Nanobody design against a four-helix bundle protein from the Bacillus cereus group

Target sequence: MIDVKDPVFISYCESLIDKTYKILPLYEEKNVGLASNIESLVIEVFGLHRVIDKLRLSAEYVTLVSTLKALEIYIKEDVISHREIKREVFKCIGLIKKIREVAMQSGE

Starting nanobody (VHH) sequence: EVQLQASGGGLVQAGGSLRLSCAASRSLSSMELMGWYRQAPGKQRELVASIWSDGVTFYPDSVKGRFAISRDNAENTVYLQMNSLKPEDTAVYYCNTWDKGGNAFWGQGTQVTVSS

The two are predicted to dock like this:
């Protein structure tokens, strides 16, 4: 279980990266729960601003939540290709890594 | 469902100003986060301003001090005041909003063109 409070946020970012990567195999196997999985991730990530107030000032965070929501919609509407999903998933991972990098620099 | 209508774009000379509007079909009091994004040809969509329900704002360095986001709950409208415009600001501008439940809505874009 990931504690979303300050002391474990870097470890939590790594868990988010893992969850985000999992979108790809779920898409490839045509898992019927993929859209629900992304929806849960969006709710989880959007909710972080209520616990970690500093995220509200992060362009990477606001972009991340918006990108994940767009993926959910595209999957539900079946209007996105495998190449496009891969691109957007890696974009999200890059945003999480940037958020983690900033936290690591601040955590000294 | 929330419908967003962005307007106010146009052609303007460098150094000029424009004010964009994003009218919502439902009350802004139910919205948690509102933002403006832009996308130039061949580039990814980027955030240019955001405002939270309690008034906290964020601007990236590229527009800080030149752009101002505001909201008018009585008019259900979010504004983007753009001053000291540069050719680099040329893009299609989009607004979006998030409700408290984590649902997000996007508006149609409005073209802003800044001539040198």
């Amino acid at each position: 279980m990931i504690d979303v409070k300050d002391p474990v946020f870097i470890s939590y970012c790594e868990s988010l990266i893992d969850k985000t990567y999992k979108i790809l195999p779920l898409y490839e196997e045509k898992n019927v729960g993929l859209a629900s999985n992304i929806e849960s991730l969006v709710i989880e990530v959007f909710g972080l601003h209520r616990v970690i107030d500093k995220l509200r000032l992060s362009a990477e965070y606001v972009t991340l939540v918006s990108t994940l929501k767009a993926l959910e919609i595209y999957i539900k509407e079946d209007v996105i290709s495998h190449r496009e999903i891969k691109r957007e998933v890696f974009k999200c991972i890059g945003l999480i890594k940037k958020i983690r990098e900033v936290a690591m620099q601040s955590g000294e | 469902e929330v419908q967003l209508q962005a307007s106010g774009g146009g052609l303007v000379q460098a150094g000029g100003s424009l004010r964009l509007s994003c009218a919502a079909s439902r009350s802004l009091s139910s919205m948690e986060l509102m933002g403006w994004y832009r996308q130039a040809p061949g580039k990814q969509r980027e955030l240019v301003a955001s405002i939270w329900s309690d008034g906290v704002t964020f601007y990236p360095d590229s527009v800080k001090g030149r752009f101002a986001i505001s909201r008018d709950n009585a008019e259900n409208t979010v504004y983007l005041q753009m001053n000291s415009l540069k050719p680099e600001d040329t893009a299609v501008y989009y607004c979006n909003t998030w409700d408290k439940g984590g649902n997000a809505f996007w508006g149609q874009g409005t073209q802003v063109t800044v001539s040198s």

Residues are numbered sequentially along each chain, not by an antibody scheme. Every structure and binding effect described here was predicted by computation, not measured.

The starting binder lay across a mostly helical surface of the target. Its Glu32 (CDR1) and Trp52 (CDR2) both rested against target Phe46 and His49. Glu32 also formed a salt bridge with target Arg50, while Trp52 reached target Arg56 and Tyr61. Elsewhere in CDR2, Asp54 paired with target Arg56 and Phe58 lay on target Ala59. Trp98 (CDR3) covered target Val42, Phe46, Val65 and Lys69, and framework residues Tyr37 and Leu47 met target Ser66 and Val62, respectively. Each variant below was built on and compared with the template, meaning the best design up to that point. All changes were in the binder.

1. The predicted effect of Gly102Ala on binding was favorable. In CDR3, the glycine had only grazed target Val42 and Phe46. The alanine settled against target Ile43 and Phe46, and its backbone hydrogen-bonded to target Lys69. The added methyl group probably filled a small hydrophobic gap, and may also have steadied the loop. This variant became the template.

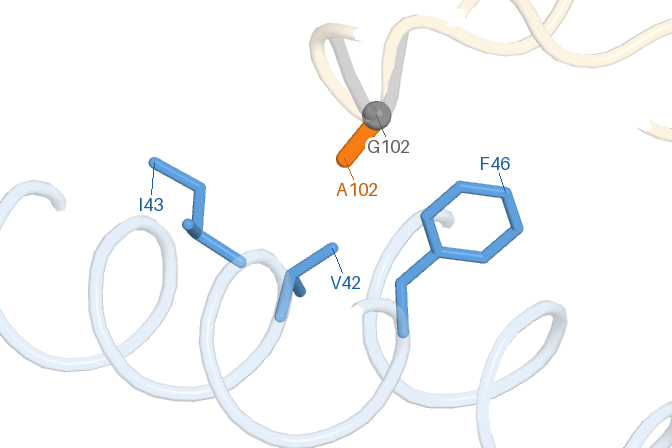
Gly102Ala beside target Val42, Ile43 and Phe46, with the old side chain in gray, the new one in orange and target residues in blue. Only one of the repeated predictions is pictured each time, with dashes for its possible hydrogen bonds; the text follows the consensus of the predictions, so the two can differ.

2. When Trp52Gln, Asp54Trp and Phe58Tyr were introduced in CDR2, the predicted verdict for binding was improvement. The pose shifted. Gln52 gave up the tryptophan's broad aromatic contact but hydrogen-bonded to target His49, including its backbone. Trp54 lay against target Arg50, where the aspartate had paired with target Arg56, and Tyr58 moved from target Ala59 to Asp53, Lys54 and Leu57. Binder Leu33 gained contact with target His49 and Arg56, while Tyr37 lost its hydrogen bond to target Ser66. No single change could be credited for this new arrangement, and all three were carried forward.

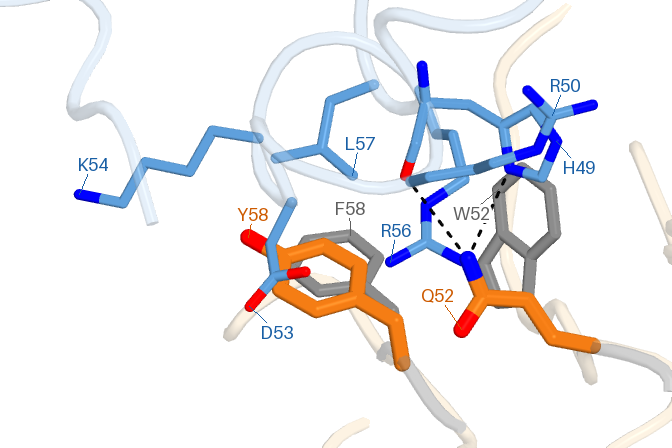
Trp52Gln and Phe58Tyr near target His49, Arg50, Asp53, Lys54, Arg56 and Leu57, with the old binder laid onto the new pose.

3. Computed for the reversion Gln52Trp: far weaker binding to the target. The glutamine's hydrogen bonds to target His49 disappeared, and the binder took a different pose, with the tryptophan against target Phe46, His49, Tyr61 and Val62. Those contacts looked reasonable for an aromatic ring, so the loss may have reflected a poor fit with the rest of this template, which now included Trp54 and Tyr58. The template kept Gln52.

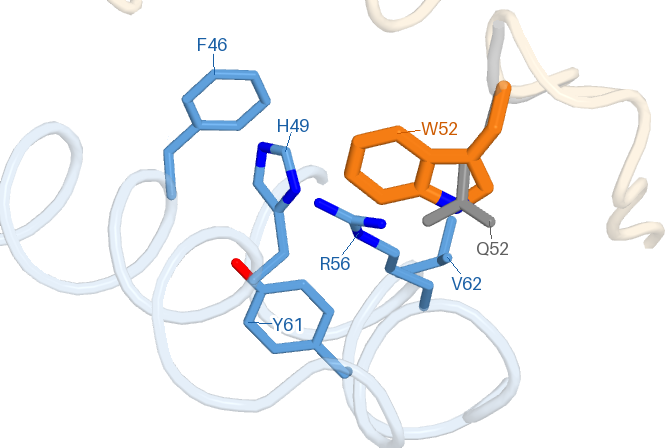
Gln52Trp among target Phe46, His49, Arg56, Tyr61 and Val62, with the old binder laid onto the new pose.

4. Modeling suggested that Glu32Ile, Leu33His, Tyr58Asn and Gly101Ile, versus the template, greatly loosened binding. The variant could not be placed reliably on the target, so its contacts were unknown. In the template, Glu32 had bonded to target His49 and Arg50, which isoleucine's side chain cannot do. Leu33 had leaned on target His49 and Arg56, Tyr58 on target Asp53, Lys54 and Leu57, and the Gly101 backbone had bonded to target Lys69. All three loops were disturbed at once, and none of the changes was kept.

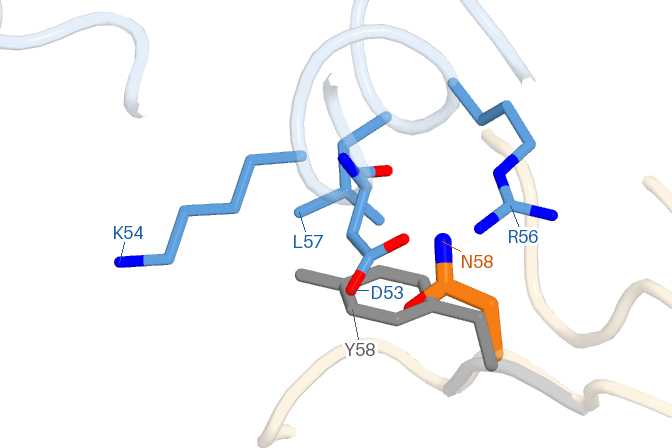
Tyr58Asn near target Asp53, Lys54, Arg56 and Leu57, with the variant laid onto the earlier design's pose.

5. The predicted effect of Gln52Trp, Tyr58Ser and Trp98Phe on binding was strongly favorable. The pose shifted, and Trp52 regained its starting contacts with target Phe46, His49, Arg56 and Tyr61, including a hydrogen bond to the Arg56 backbone. Ser58 kept only target Leu57 of the tyrosine's partners. Phe98 lay across target Phe46, Val65, Ser66 and Lys69, where the tryptophan had met Phe46 and Val62. Binder Tyr37 recovered its bond to target Ser66, although Glu32 lost its bond to target His49. Since Gln52Trp alone had fared badly in variant 3, the smaller residues at binder position 58, 98 or both probably let the tryptophan seat well. This became the template.

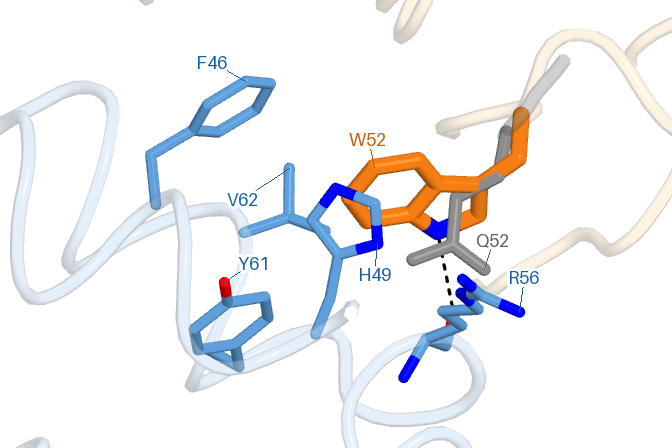
Gln52Trp with target Phe46, His49, Arg56, Tyr61 and Val62, the old binder being laid onto the new pose.

6. With Lys100Arg introduced, the predicted verdict for binding was essentially no change. This CDR3 position hydrogen-bonded to target Arg50 through its backbone both before and after. Exchanging one long, positive side chain for another left that bond available, which probably explained the result. The template kept Lys100.

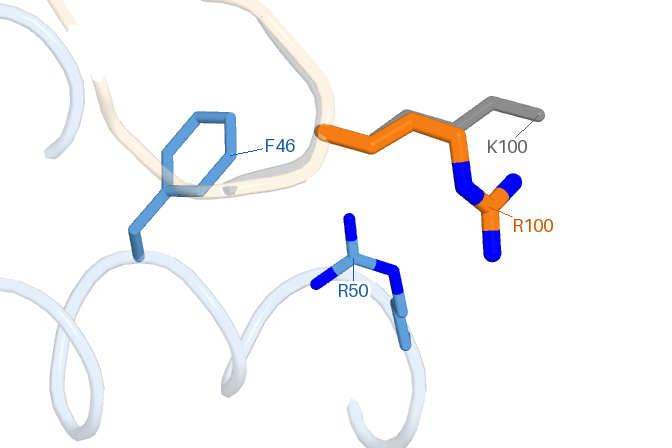
Lys100Arg near target Phe46 and Arg50.

7. Computed for Ser50His: weaker binding to the target. The serine, in CDR2, had sat against target Val62. Histidine kept that contact and added a hydrogen bond to the backbone of target Arg56, while binder Ser58 gained one to the backbone of target Leu57. The contacts alone did not explain the loss. A polar ring may have been costly to bury where a small residue fitted, and the change was dropped.

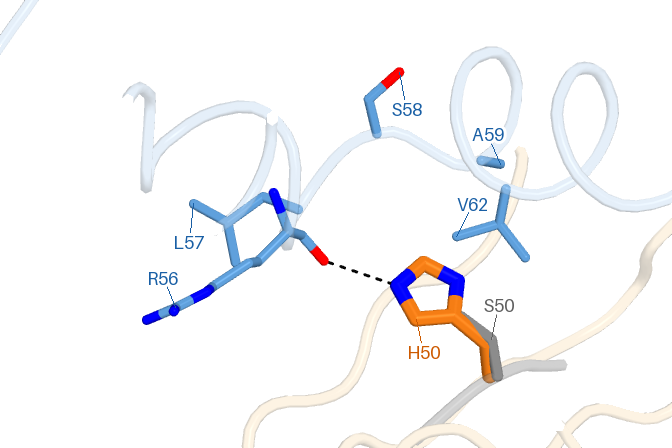
Ser50His beside target Arg56, Leu57, Ser58, Ala59 and Val62.

8. The modeled complex suggested that Glu32Arg, Asp99Tyr and Ala104Leu bound far more loosely than the template. Arg32 hydrogen-bonded to target His49, but it replaced the salt bridge to target Arg50 with a positive charge close to both Arg50 and Arg56. Tyr99 found no lasting partner, where the aspartate had brushed target Phe46. Leu104 extended the alanine's contact with target Lys69 to Ser66 and Ala70, but binder Leu33, Trp54 and Val56 each lost contact area. Charge repulsion was a plausible cause, though it was not isolated. The template stood.

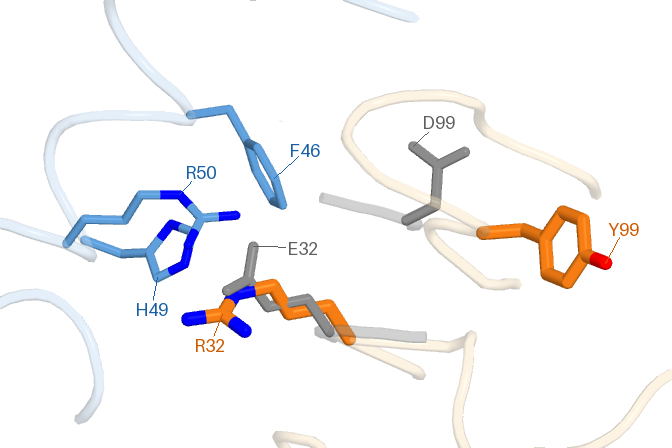
Glu32Arg and Asp99Tyr near target Phe46, His49 and Arg50.

9. The predicted effect of Val56Arg, Ser58Asp and Phe98Leu on binding was strongly detrimental. The binder's new Arg56 hydrogen-bonded to the backbone of the target's Arg56, and both it and binder Asp58 still touched target Leu57. Leu98, however, retained only target Phe46, losing the ring's reach to Val65, Ser66 and Lys69. The salt bridge from binder Glu32 to target Arg50 also broke. Thinner packing and the lost charge pair could both have contributed, and the variant was set aside.

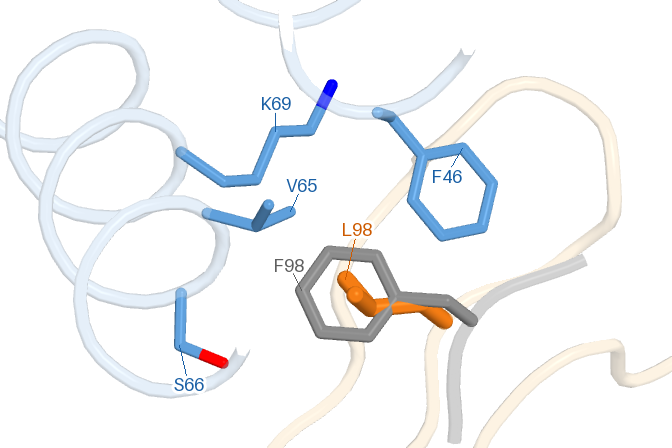
Phe98Leu with target Phe46, Val65, Ser66 and Lys69.

10. When Ser50Phe, Trp52Tyr and Phe98Val were introduced, the predicted verdict for binding was severe impairment. No dependable pose emerged. The changes shrank both aromatic residues that had lain against target Phe46 and put a large ring where a serine had met target Val62. Lost packing and crowding were both possible explanations. The template was unchanged.

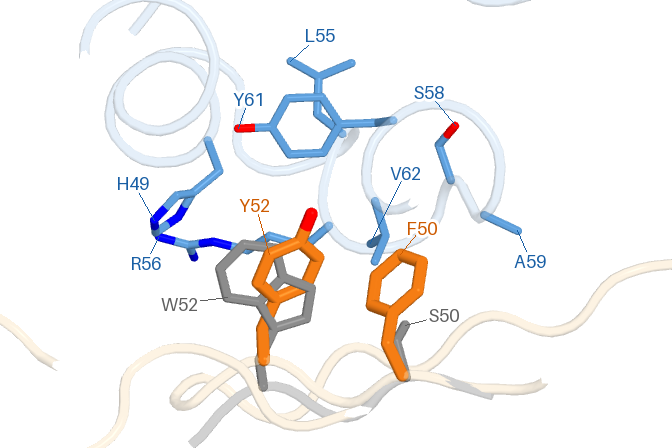
Trp52Tyr and Ser50Phe near target His49, Leu55, Arg56, Ser58, Ala59, Tyr61 and Val62, with the variant laid onto the earlier design's pose.

11. Computed for Ser29Leu: about the same binding to the target. Neither serine nor leucine made a persistent contact from this CDR1 position, so the extra hydrophobic surface apparently had nothing to rest against. Ser29 was retained.

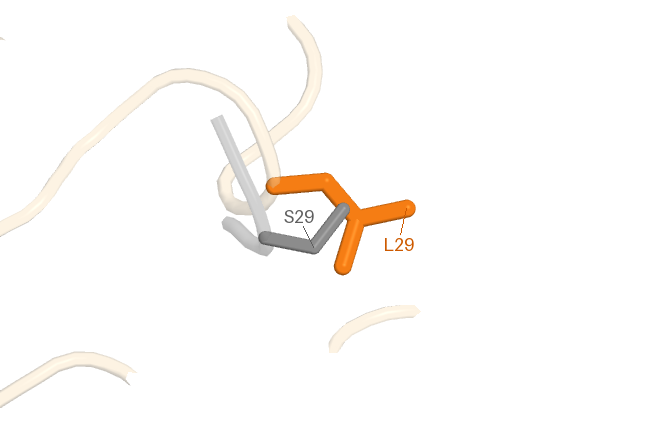
Ser29Leu, with no target residue close enough to be drawn.

12. The modeled complex suggested that Glu32Gln, Trp54Tyr and Ser58Trp, relative to the template, loosened binding greatly. Gln32 stayed on target Phe46 and hydrogen-bonded to target His49, but without a charge it lost the salt bridge to target Arg50. Tyr54 kept the tryptophan's contacts with target His49 and Arg56 and added a hydrogen bond to His49. Trp58 sat on target Ala59 instead of Leu57, while binder Leu47 lost touch with Ala59 and binder Ser50 with target Val62. The bulky ring may have pushed these neighbors away, compounding the missing salt bridge. Nothing was carried forward.

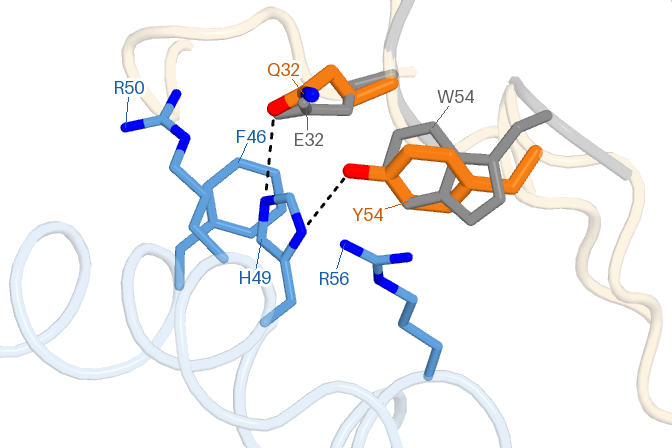
Glu32Gln and Trp54Tyr near target Phe46, His49, Arg50 and Arg56.

13. The predicted effect of Trp52Asp, Phe98Trp and Ala102Lys on binding was sharply detrimental. The binding pose was too uncertain to interpret. Aspartate could hardly have replaced the tryptophan's spread over target Phe46, His49, Arg56 and Tyr61, and Lys102 put a long, charged residue where alanine had met target Phe46 and bonded to target Lys69. Trp98 had served in earlier templates, so it was the less obvious suspect. The template remained in place.

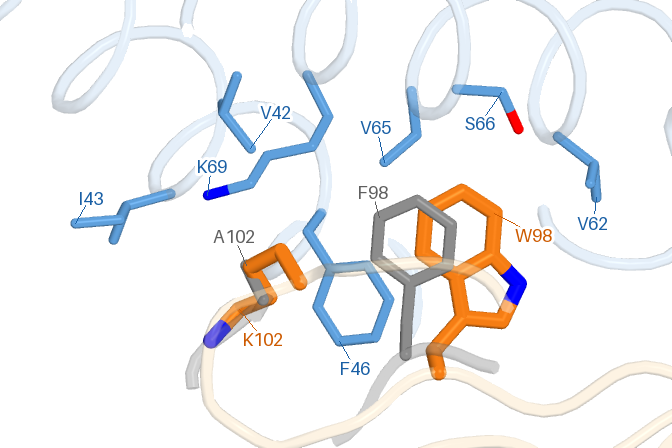
Phe98Trp and Ala102Lys with target Val42, Ile43, Phe46, Val62, Val65, Ser66 and Lys69.

14. With Glu32Gln, Ser50Val and Asp99Met introduced, the predicted verdict for binding was a large impairment. The model settled on no trustworthy pose. Glutamine again removed the charge that had paired with target Arg50, valine added branching beside target Val62, and methionine replaced an acid that had only skimmed target Phe46. Their shares of the loss could not be separated, and none was adopted.

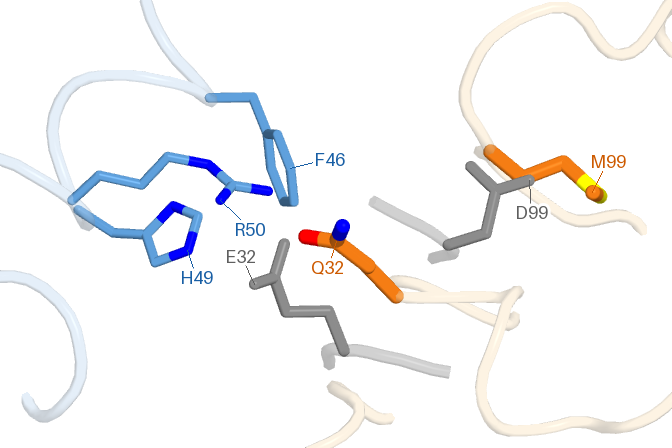
Glu32Gln and Asp99Met beside target Phe46, His49 and Arg50.

15. Computed for Thr57Ile, Phe98Leu and Ala102Phe: much weaker binding to the target. This variant also lacked a reliable pose. Binder Thr57 had been marginal, just reaching target Arg56 and Leu57, whereas Phe98 and Ala102 had both engaged target Phe46 and Lys69. Leu98 had covered less surface in variant 9, and a ring at position 102 may have been too large. The template was retained.

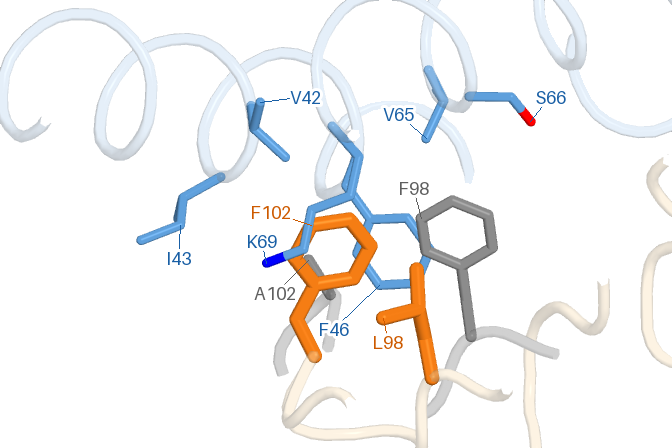
Ala102Phe and Phe98Leu near target Val42, Ile43, Phe46, Val65, Ser66 and Lys69.

16. Modeling suggested that Glu32His, Leu33Tyr and Gly101Tyr, versus the template, loosened binding by a wide margin. No convincing placement was found. Histidine removed the negative charge facing target Arg50, Tyr33 enlarged a residue lodged against target Phe46 and Val62, and Tyr101 added bulk where glycine had brushed target Ile43. The lost charge or the added rings might have been responsible. The changes were discarded.

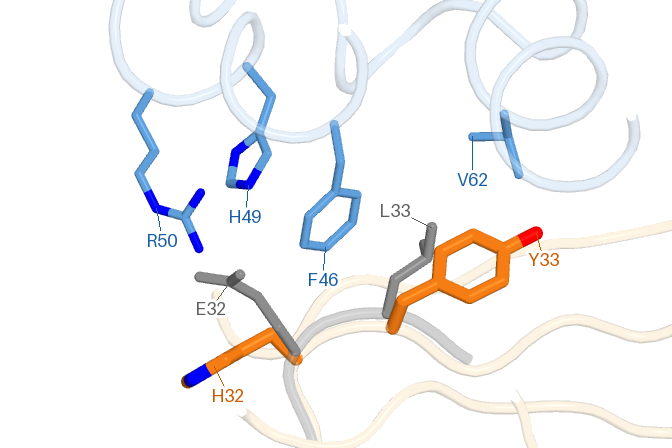
Glu32His and Leu33Tyr near target Phe46, His49, Arg50 and Val62, with the variant laid onto the earlier design's pose.

17. The predicted effect of Ser53Gly, Trp54Ser, Val56Ala and Lys100Arg on binding was favorable. Binder position 53 had no stable contact in either form. Ser54 gave up the tryptophan's contact with target His49 and only grazed target Arg56, while Ala56 kept target Arg56 but left Leu57. Arg100 retained the backbone bond to target Arg50, despite bringing like charges close. Meanwhile, binder Trp52 gained contact with target Val62, and binder Ser58 with the target's own Ser58. Because Lys100Arg alone had been neutral, the gain probably involved the slimmer CDR2, which may have let Trp52 settle closer. All four changes entered the template.

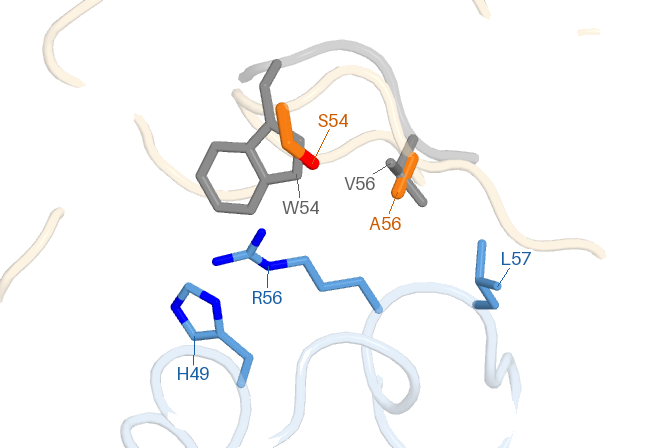
Val56Ala and Trp54Ser beside target His49, Arg56 and Leu57.

18. When Thr57Asp, Arg100Asp, Ala102Tyr and Asn103Gln were introduced, the predicted verdict for binding was impairment. Binder positions 57 and 103 remained at the fringe of the interface. Asp100 removed the like-charge pairing with target Arg50 but lost the backbone bond to it and formed no salt bridge. Tyr102 kept the alanine's contacts, reached target Ile43 and hydrogen-bonded to target Arg50, while binder Leu33 lost target Phe46. The new contacts apparently did not offset those lost, and the template was kept.

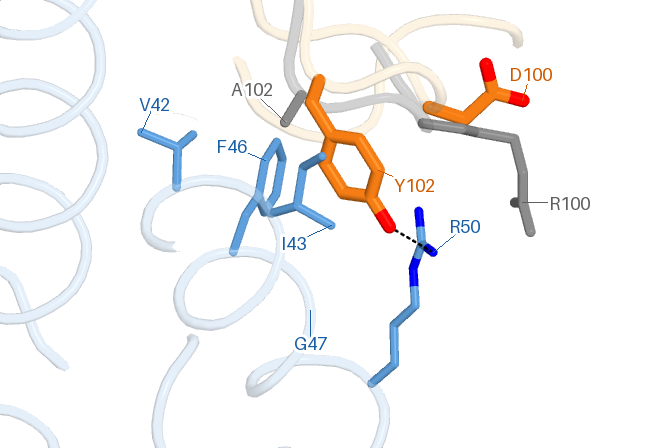
Ala102Tyr and Arg100Asp near target Val42, Ile43, Phe46, Gly47 and Arg50.

The best design overall was variant 17, which was predicted to bind far better than the start and had a confidently modeled interface. Its net changes were Ser53Gly, Asp54Ser, Val56Ala, Phe58Ser, Trp98Phe, Lys100Arg and Gly102Ala.

Final sequence: EVQLQASGGGLVQAGGSLRLSCAASRSLSSMELMGWYRQAPGKQRELVASIWGSGATSYPDSVKGRFAISRDNAENTVYLQMNSLKPEDTAVYYCNTFDRGANAFWGQGTQVTVSS

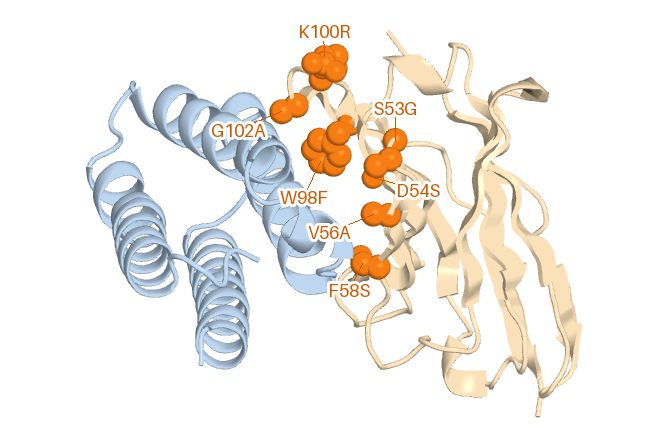
The whole final complex, with the target in pale blue, the binder in pale orange and side chains that differ from the start as orange spheres.

The predictions favored a binder built around target Phe46, with aromatic residues at binder positions 52 and 98, Leu33 alongside and a small alanine at 102. Trp52 also covered target His49, Arg56, Tyr61 and Val62, but its value depended on the surrounding residues. Phe98 spanned target Val65, Ser66 and Lys69. Polar support came from an acid at binder position 32 facing target Arg50, backbone bonds from binder positions 100 and 102 to target Arg50 and Lys69, and framework Tyr37 and Gln44 bonding to target Ser66 and Glu88. The best-scoring arrangement kept binder positions 50, 53, 54, 56 and 58 small.

The predictions disfavored enlarging binder Ser50, replacing Glu32, making position 98 aliphatic or putting a large residue at 102. Of these, only Ser50His was tested alone, so the rest were patterns across combined changes. Extra hydrogen bonds did not by themselves improve predicted binding, and they accompanied losses when the salt bridge or existing packing was given up.